Scientist: The target is the DnaK suppressor protein DksA N-terminal domain-containing protein from Pseudomonas.

Target sequence: MTKEELLAMPAADYMNDVQLAFFRNLLLARLEELHVHYRDGKVQLESLENAADPADQAGVEEQRMFLGRSLQRDAAAIQEVKVALNDMESSYGFSVLTGEPIGLERLLVCPTAMYTVDEQNRRERHQLHLARTA

Starting binder: HLDSEEFEEALDKMEETFKKELKKHEKKHKKHHKHHGKHGKEKHEEHKKALQKAFEDLQEAMEKARKNGKGNISELFKALREFYRVLQKQ

Structure prediction before any mutation:
Amino acid sequence: MTKEELLAMPAADYMNDVQLAFFRNLLLARLEELHVHYRDGKVQLESLENAADPADQAGVEEQRMFLGRSLQRDAAAIQEVKVALNDMESSYGFSVLTGEPIGLERLLVCPTAMYTVDEQNRRERHQLHLARTA
Amino acid sequence: HLDSEEFEEALDKMEETFKKELKKHEKKHKKHHKHHGKHGKEKHEEHKKALQKAFEDLQEAMEKARKNGKGNISELFKALREFYRVLQKQ
């Protein structure tokens, strides 16, 4: 099924078995990509060699820190995908805050999203507490 | 990731959202109430009964979630999914 075919489905079909299968397959492909990226990053980190020259060693330490943060990001992303896959039989596609549909277009861009765009924007703009959102 | 107070607030917001969607749907049906035929009237009554059933099931799932907390989230969102499916059929 293509992205265009998914978006053409009726509104009442939102997160039916067909749509859930589409996103499940998308998430499984993403999970495999993340596992490969994580594994490659671990190999690179484990293969770093210390240098005798202090300037070269500073570059090695900088790369070590960069790879470490990359692995942390990969691990967090892997967990987000696993949570979304576990939610396929329950909340996937719906806001955990309001129960509103997140929407197909948002999930195609961010398949692990748990909030609508409006909810995410409000969370990022906490200090304003806009009264007109009541 | 939500504590118990935040979870209760989310359930309250969900309930308000569902009631608003029901009222909006009822107003929409009144505007399109120009069907003059036994078949059109029967279809509206069947849909109304299905939506009422889905809403009642959702309310029951919400009551269970209030008592048991996050342990009933799967059941809650299954009922929520069914509610939106029925709501969107027209």

Every structure here, and every gain, loss or tie, is computed rather than measured.

The first trial is S74K, in the binder's third helix. How does it fare?

Colleague: It comes out ahead in the prediction and becomes the incumbent. Binder Ser74 only grazes target Glu89 and Ser90, whereas lysine rests against Ser90. Its longer reach and positive charge may suit a spot beside the acidic Glu89.

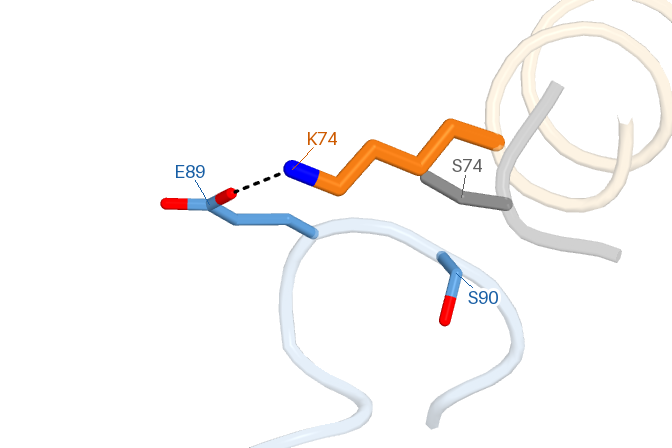
S74K near target Glu89 and Ser90, with the old side chain gray, the new one orange and target residues blue. Only one of the repeated predictions is pictured each time, with dashes for its possible hydrogen bonds; a bond that most other predictions lack is treated as absent in the text.

Scientist: What about M14I, in the binder's first helix?

Colleague: That swap falls behind in the prediction. Binder Met14 lies against target Thr98 and Gly99, and isoleucine keeps only Thr98. Being shorter and branched near the backbone, it probably cannot reach as far along this loop.

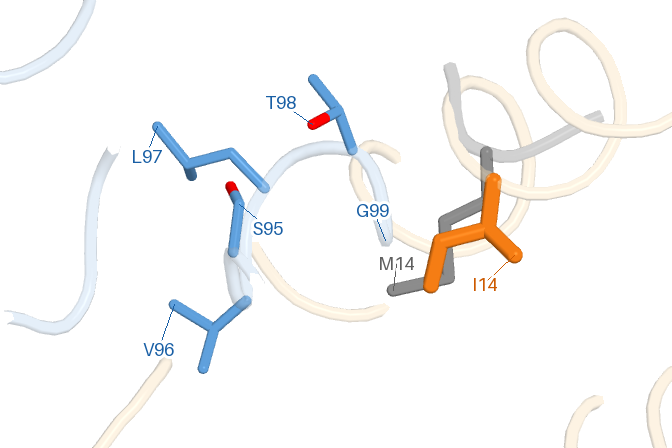
M14I beside target residues Ser95 through Gly99.

Scientist: And M14L at the same position?

Colleague: It comes out far behind, so methionine stays. In place of the contacts with target Thr98 and Gly99, there is no reliable bound arrangement. Leucine is also hydrophobic, which suggests that methionine's flexible, unbranched shape matters.

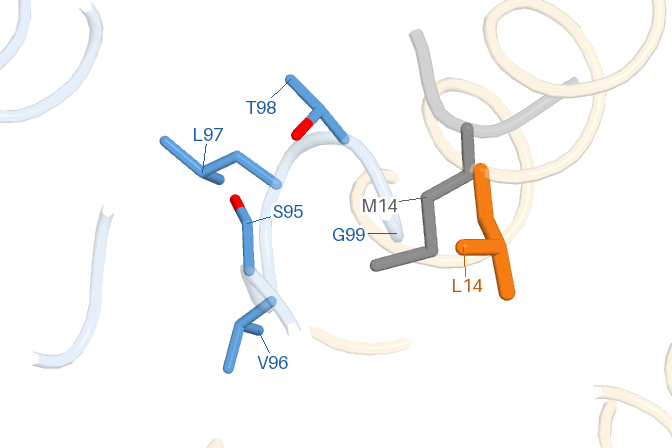
M14L with the target loop from Ser95 to Gly99.

Scientist: How does R85F do, in the third helix?

Colleague: The prediction puts it behind the incumbent. Binder Arg85 hardly reaches target Ala12, while phenylalanine settles against it. That added contact does not explain the loss.

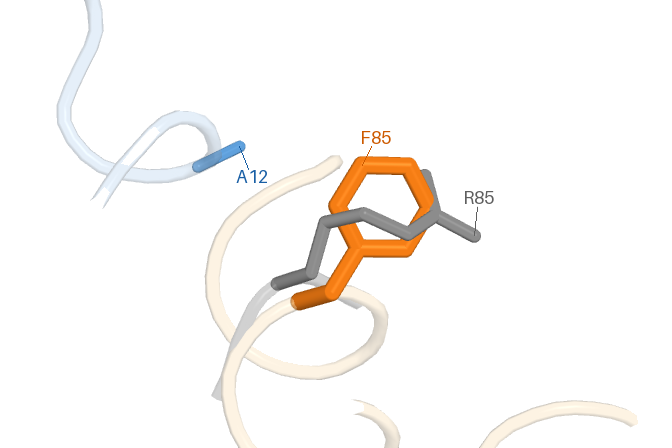
R85F next to target Ala12.

Scientist: One position earlier, what does Y84R do?

Colleague: It lands far behind. Binder Tyr84 sits against target Phe94 and Pro101, and with arginine the binder cannot be placed with confidence. A flexible, charged side chain is probably a poor substitute for an aromatic face against those two rings.

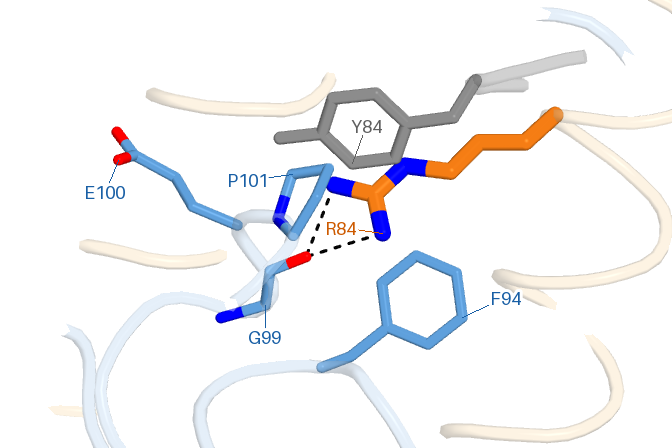
Y84R among target Phe94, Gly99, Glu100 and Pro101.

Scientist: What happens with Q88F, near the end of that helix?

Colleague: This one comes out ahead in the prediction and joins Lys74 in the incumbent. Phenylalanine keeps glutamine's contacts with target Ala11 and Ala12 and adds Pro101, plausibly because a ring covers this nonpolar patch better than an amide. Binder Tyr84 also gains a hydrogen bond to the backbone of target Gly99.

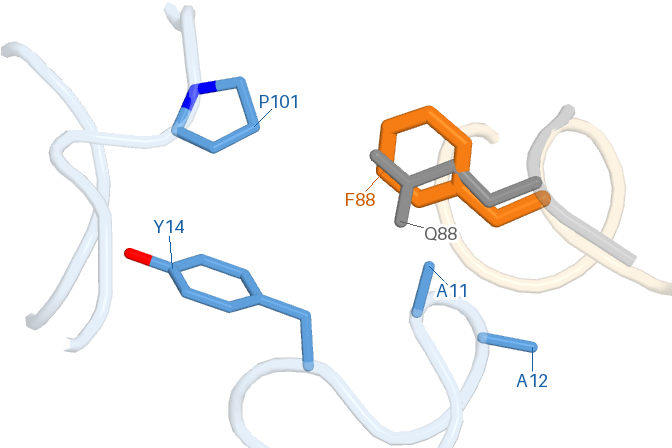
Q88F with target Ala11, Ala12, Tyr14 and Pro101.

Scientist: On that incumbent, how does Y84K compare?

Colleague: It comes out far behind. Binder Tyr84 contacts target Phe94, Gly99 and Pro101 and makes that backbone hydrogen bond, while the lysine variant has no dependable placement. As with arginine, trading the ring for a charged chain seems to remove an anchor.

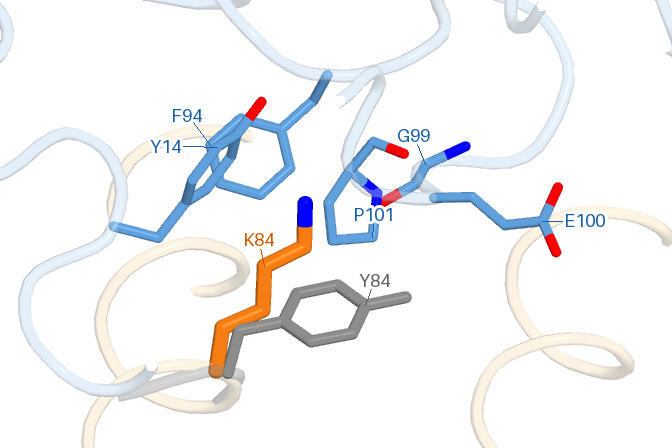
Y84K laid onto the earlier design's pose, near target Phe94, Gly99 and Pro101.

Scientist: What about L80F, also in the third helix?

Colleague: The prediction leaves it far behind. Binder Leu80 touches target Phe94 and Gly99, but phenylalanine retains only Gly99. Elsewhere, binder Lys74 picks up contact with target Ser90, and binder Tyr84 loses its hydrogen bond. The ring may be too bulky here, disturbing its neighbours.

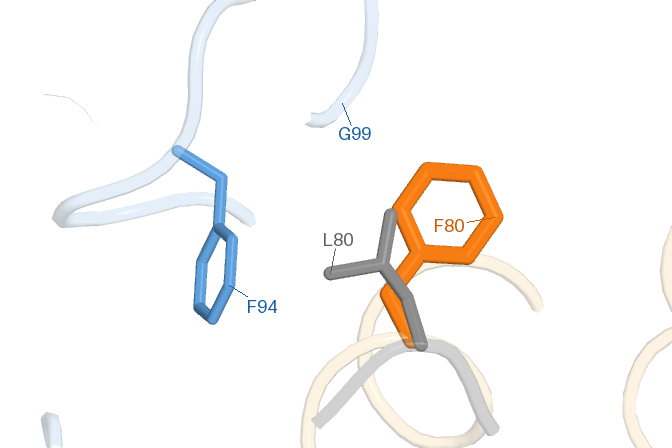
L80F beside target Phe94 and Gly99.

Scientist: Back at binder position 85, how does R85W fare?

Colleague: Far behind the incumbent. Where arginine only brushes target Ala12, tryptophan meets target Asn16 and hydrogen bonds to the backbone of target Tyr14. Again the contacts don't account for the result, though both aromatic swaps here give up a charged, water-friendly side chain.

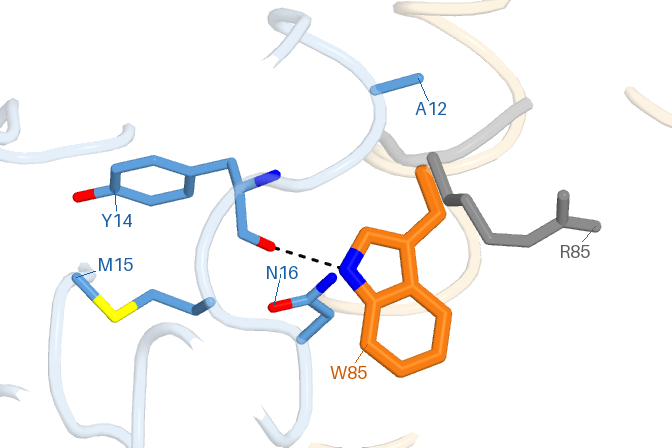
R85W near target Ala12, Tyr14, Met15 and Asn16.

Scientist: And F77M, earlier in the same helix?

Colleague: That comes out far behind in the prediction. Binder Phe77 lies across target Ser90, Ser91 and Phe94, and methionine yields no convincing complex. Hydrophobicity alone appears insufficient, perhaps because this surface needs a broad, rigid ring.

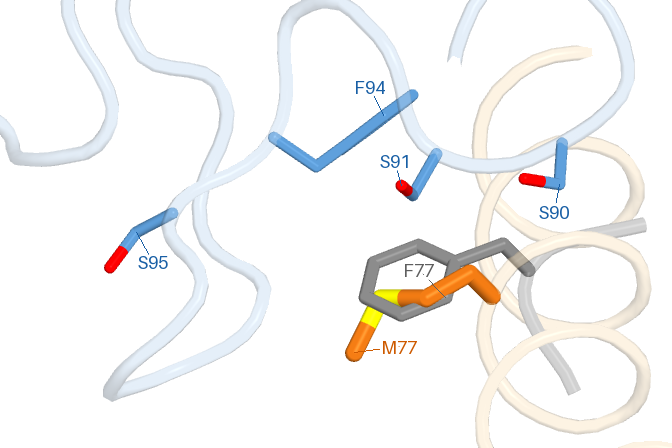
F77M with target Ser90, Ser91, Phe94 and Ser95.

Scientist: In the first helix, what does M14Q do?

Colleague: It ends up far behind. Glutamine reaches target Thr98 and Gly99 just as methionine does, but binder Tyr84 loses its hydrogen bond to Gly99. With a similar length and no branch near the backbone, glutamine may be let down by its polar tip, which is costly to shield from water.

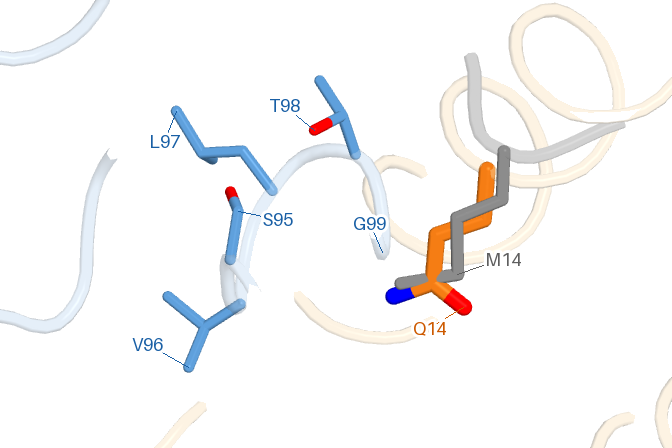
M14Q alongside target residues Ser95 through Gly99.

Scientist: How about K24E, a charge reversal further along that helix?

Colleague: It comes out about level, and the incumbent stays. Neither side chain has a lasting contact with the target. Contact with target Glu100 passes from binder Thr17 to binder Tyr84, which loses its hydrogen bond to target Gly99. So losing that bond does not always bring a setback.

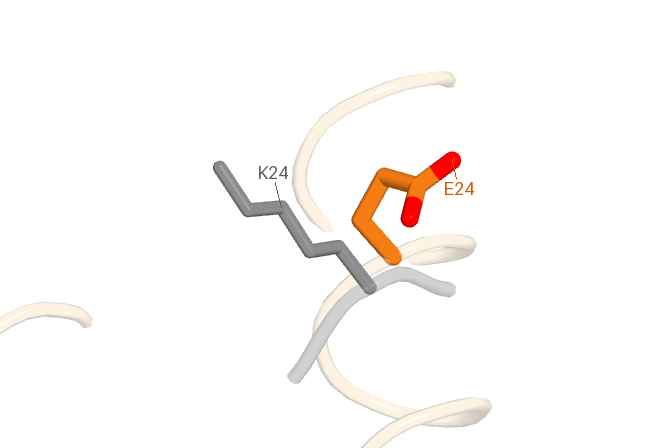
K24E, with no target residue close enough to be drawn.

Scientist: What does the trial of K13R show, in the same helix?

Colleague: Roughly a tie in the prediction, so lysine is kept. Binder Lys13 leans on target Thr98, while arginine only skims Leu97 and Thr98. Both are long and positive, and the exact fit seems to matter little.

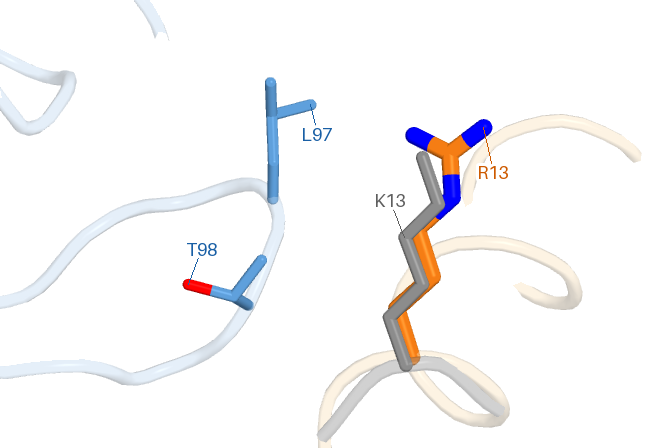
K13R beside target Leu97 and Thr98.

Scientist: And R81Y, in the third helix?

Colleague: That swap comes out far behind. Binder Arg81 rests on target Phe94 and hydrogen bonds to the backbone of target Ser90. With tyrosine, no trustworthy bound position emerges. A rigid ring probably cannot reproduce arginine's combination of a flexible stem and a hydrogen-bonding tip.

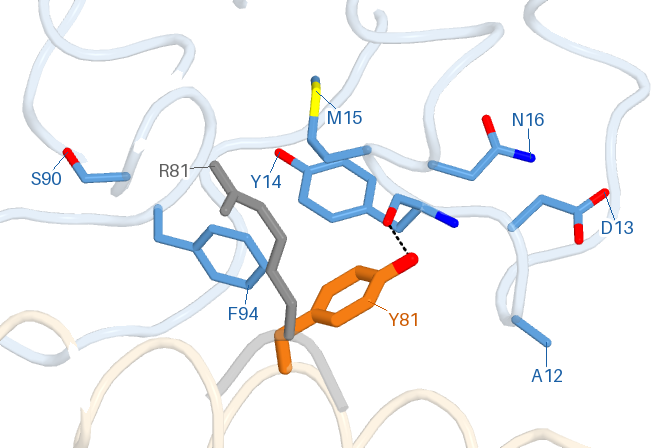
R81Y with target Ala12 through Asn16, Ser90 and Phe94.

Scientist: Returning to binder position 77, how does F77Q do?

Colleague: The prediction places it far behind. Phenylalanine's contacts with target Ser90, Ser91 and Phe94 give way to an uncertain placement. Like methionine, glutamine lacks the ring this site seems to need.

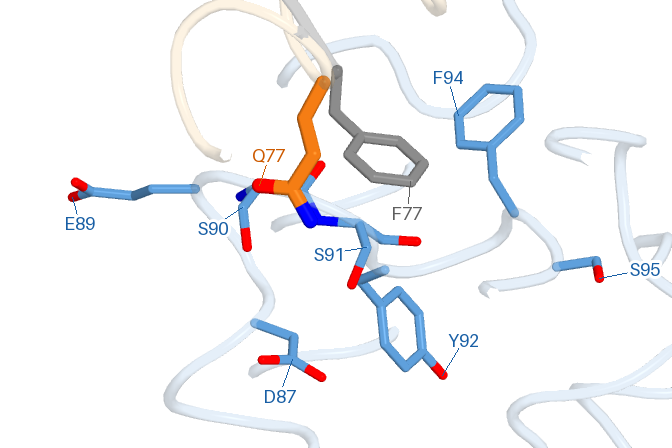
F77Q laid onto the earlier design's pose, near target Ser90, Ser91 and Phe94.

Scientist: And F77Y?

Colleague: It comes out ahead in the prediction, and the incumbent now carries Tyr77 with Lys74 and Phe88. Tyrosine stays against target Ser90 and Ser91 but drops the contact with Phe94. It preserves the ring, and its hydroxyl may suit the polar serines, though no new hydrogen bond appears to explain the gain.

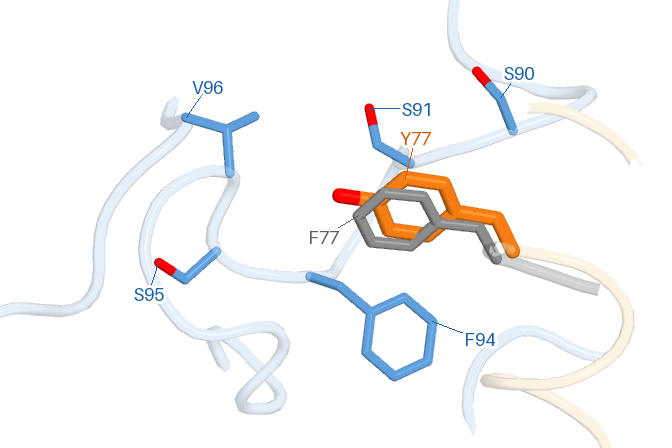
F77Y among target Ser90, Ser91, Phe94, Ser95 and Val96.

Scientist: With binder Tyr77 in place, how does M14Q compare?

Colleague: It comes out behind, and methionine remains. Glutamine keeps the contacts with target Thr98 and Gly99 and adds a hydrogen bond to the backbone of target Val96. That bond may not repay the cost of burying an amide.

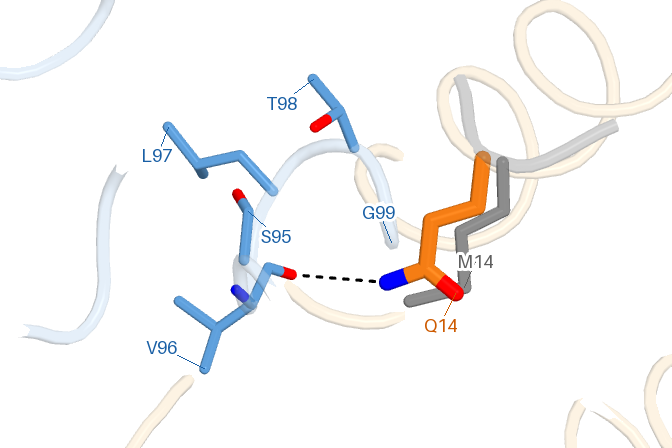
M14Q next to target Val96, Thr98 and Gly99 and their neighbours.

Scientist: Which design is best overall?

Colleague: The one carrying S74K, F77Y and Q88F. It comes out far ahead of the start in the prediction, with a confidently modelled interface.

Final binder: HLDSEEFEEALDKMEETFKKELKKHEKKHKKHHKHHGKHGKEKHEEHKKALQKAFEDLQEAMEKARKNGKGNIKELYKALREFYRVLFKQ

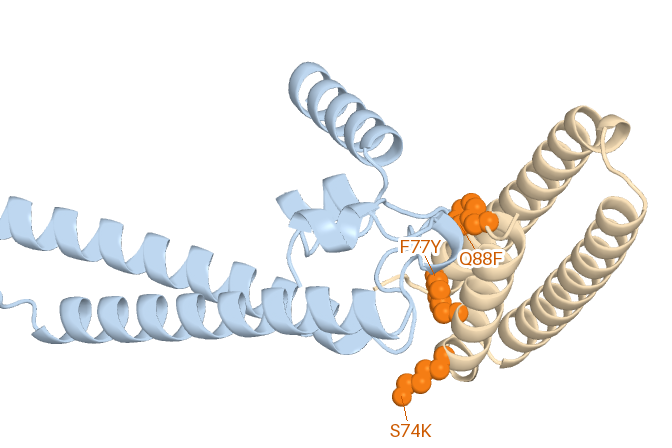
The whole final complex, with the target pale blue, the binder pale orange and the side chains that differ from the start as orange spheres.

Scientist: So what does this target want from a binder?

Colleague: The predictions favor covering the target's loop residues from Glu89 to Pro101, largely with the binder's third helix. They favor an aromatic ring at binder position 77, preferably tyrosine, against target Ser90 and Ser91. Binder Leu80, Arg81 and Tyr84 gather around target Phe94, with the arginine and tyrosine hydrogen bonding to the target backbone. At one end, binder Phe88 covers target Ala11, Ala12 and Pro101. At the other, binder Lys74 forms a salt bridge with target Glu89 in the final model.

On the first helix, the preference is for a long, unbranched, nonpolar side chain, Met14, against target Thr98 and Gly99. Binder Ala10, Lys13 and Thr17 line the same loop, and binder His1 meets target Val83, Asp87 and Met114, though of these four only position 13 is tested.

The predictions disfavor removing the rings at binder positions 77 and 84, putting aromatics at 80, 81 or 85, and placing branched or polar side chains at 14. Extra contacts alone do not promise better predicted binding, since swaps at 14 and 85 add hydrogen bonds and still come out behind.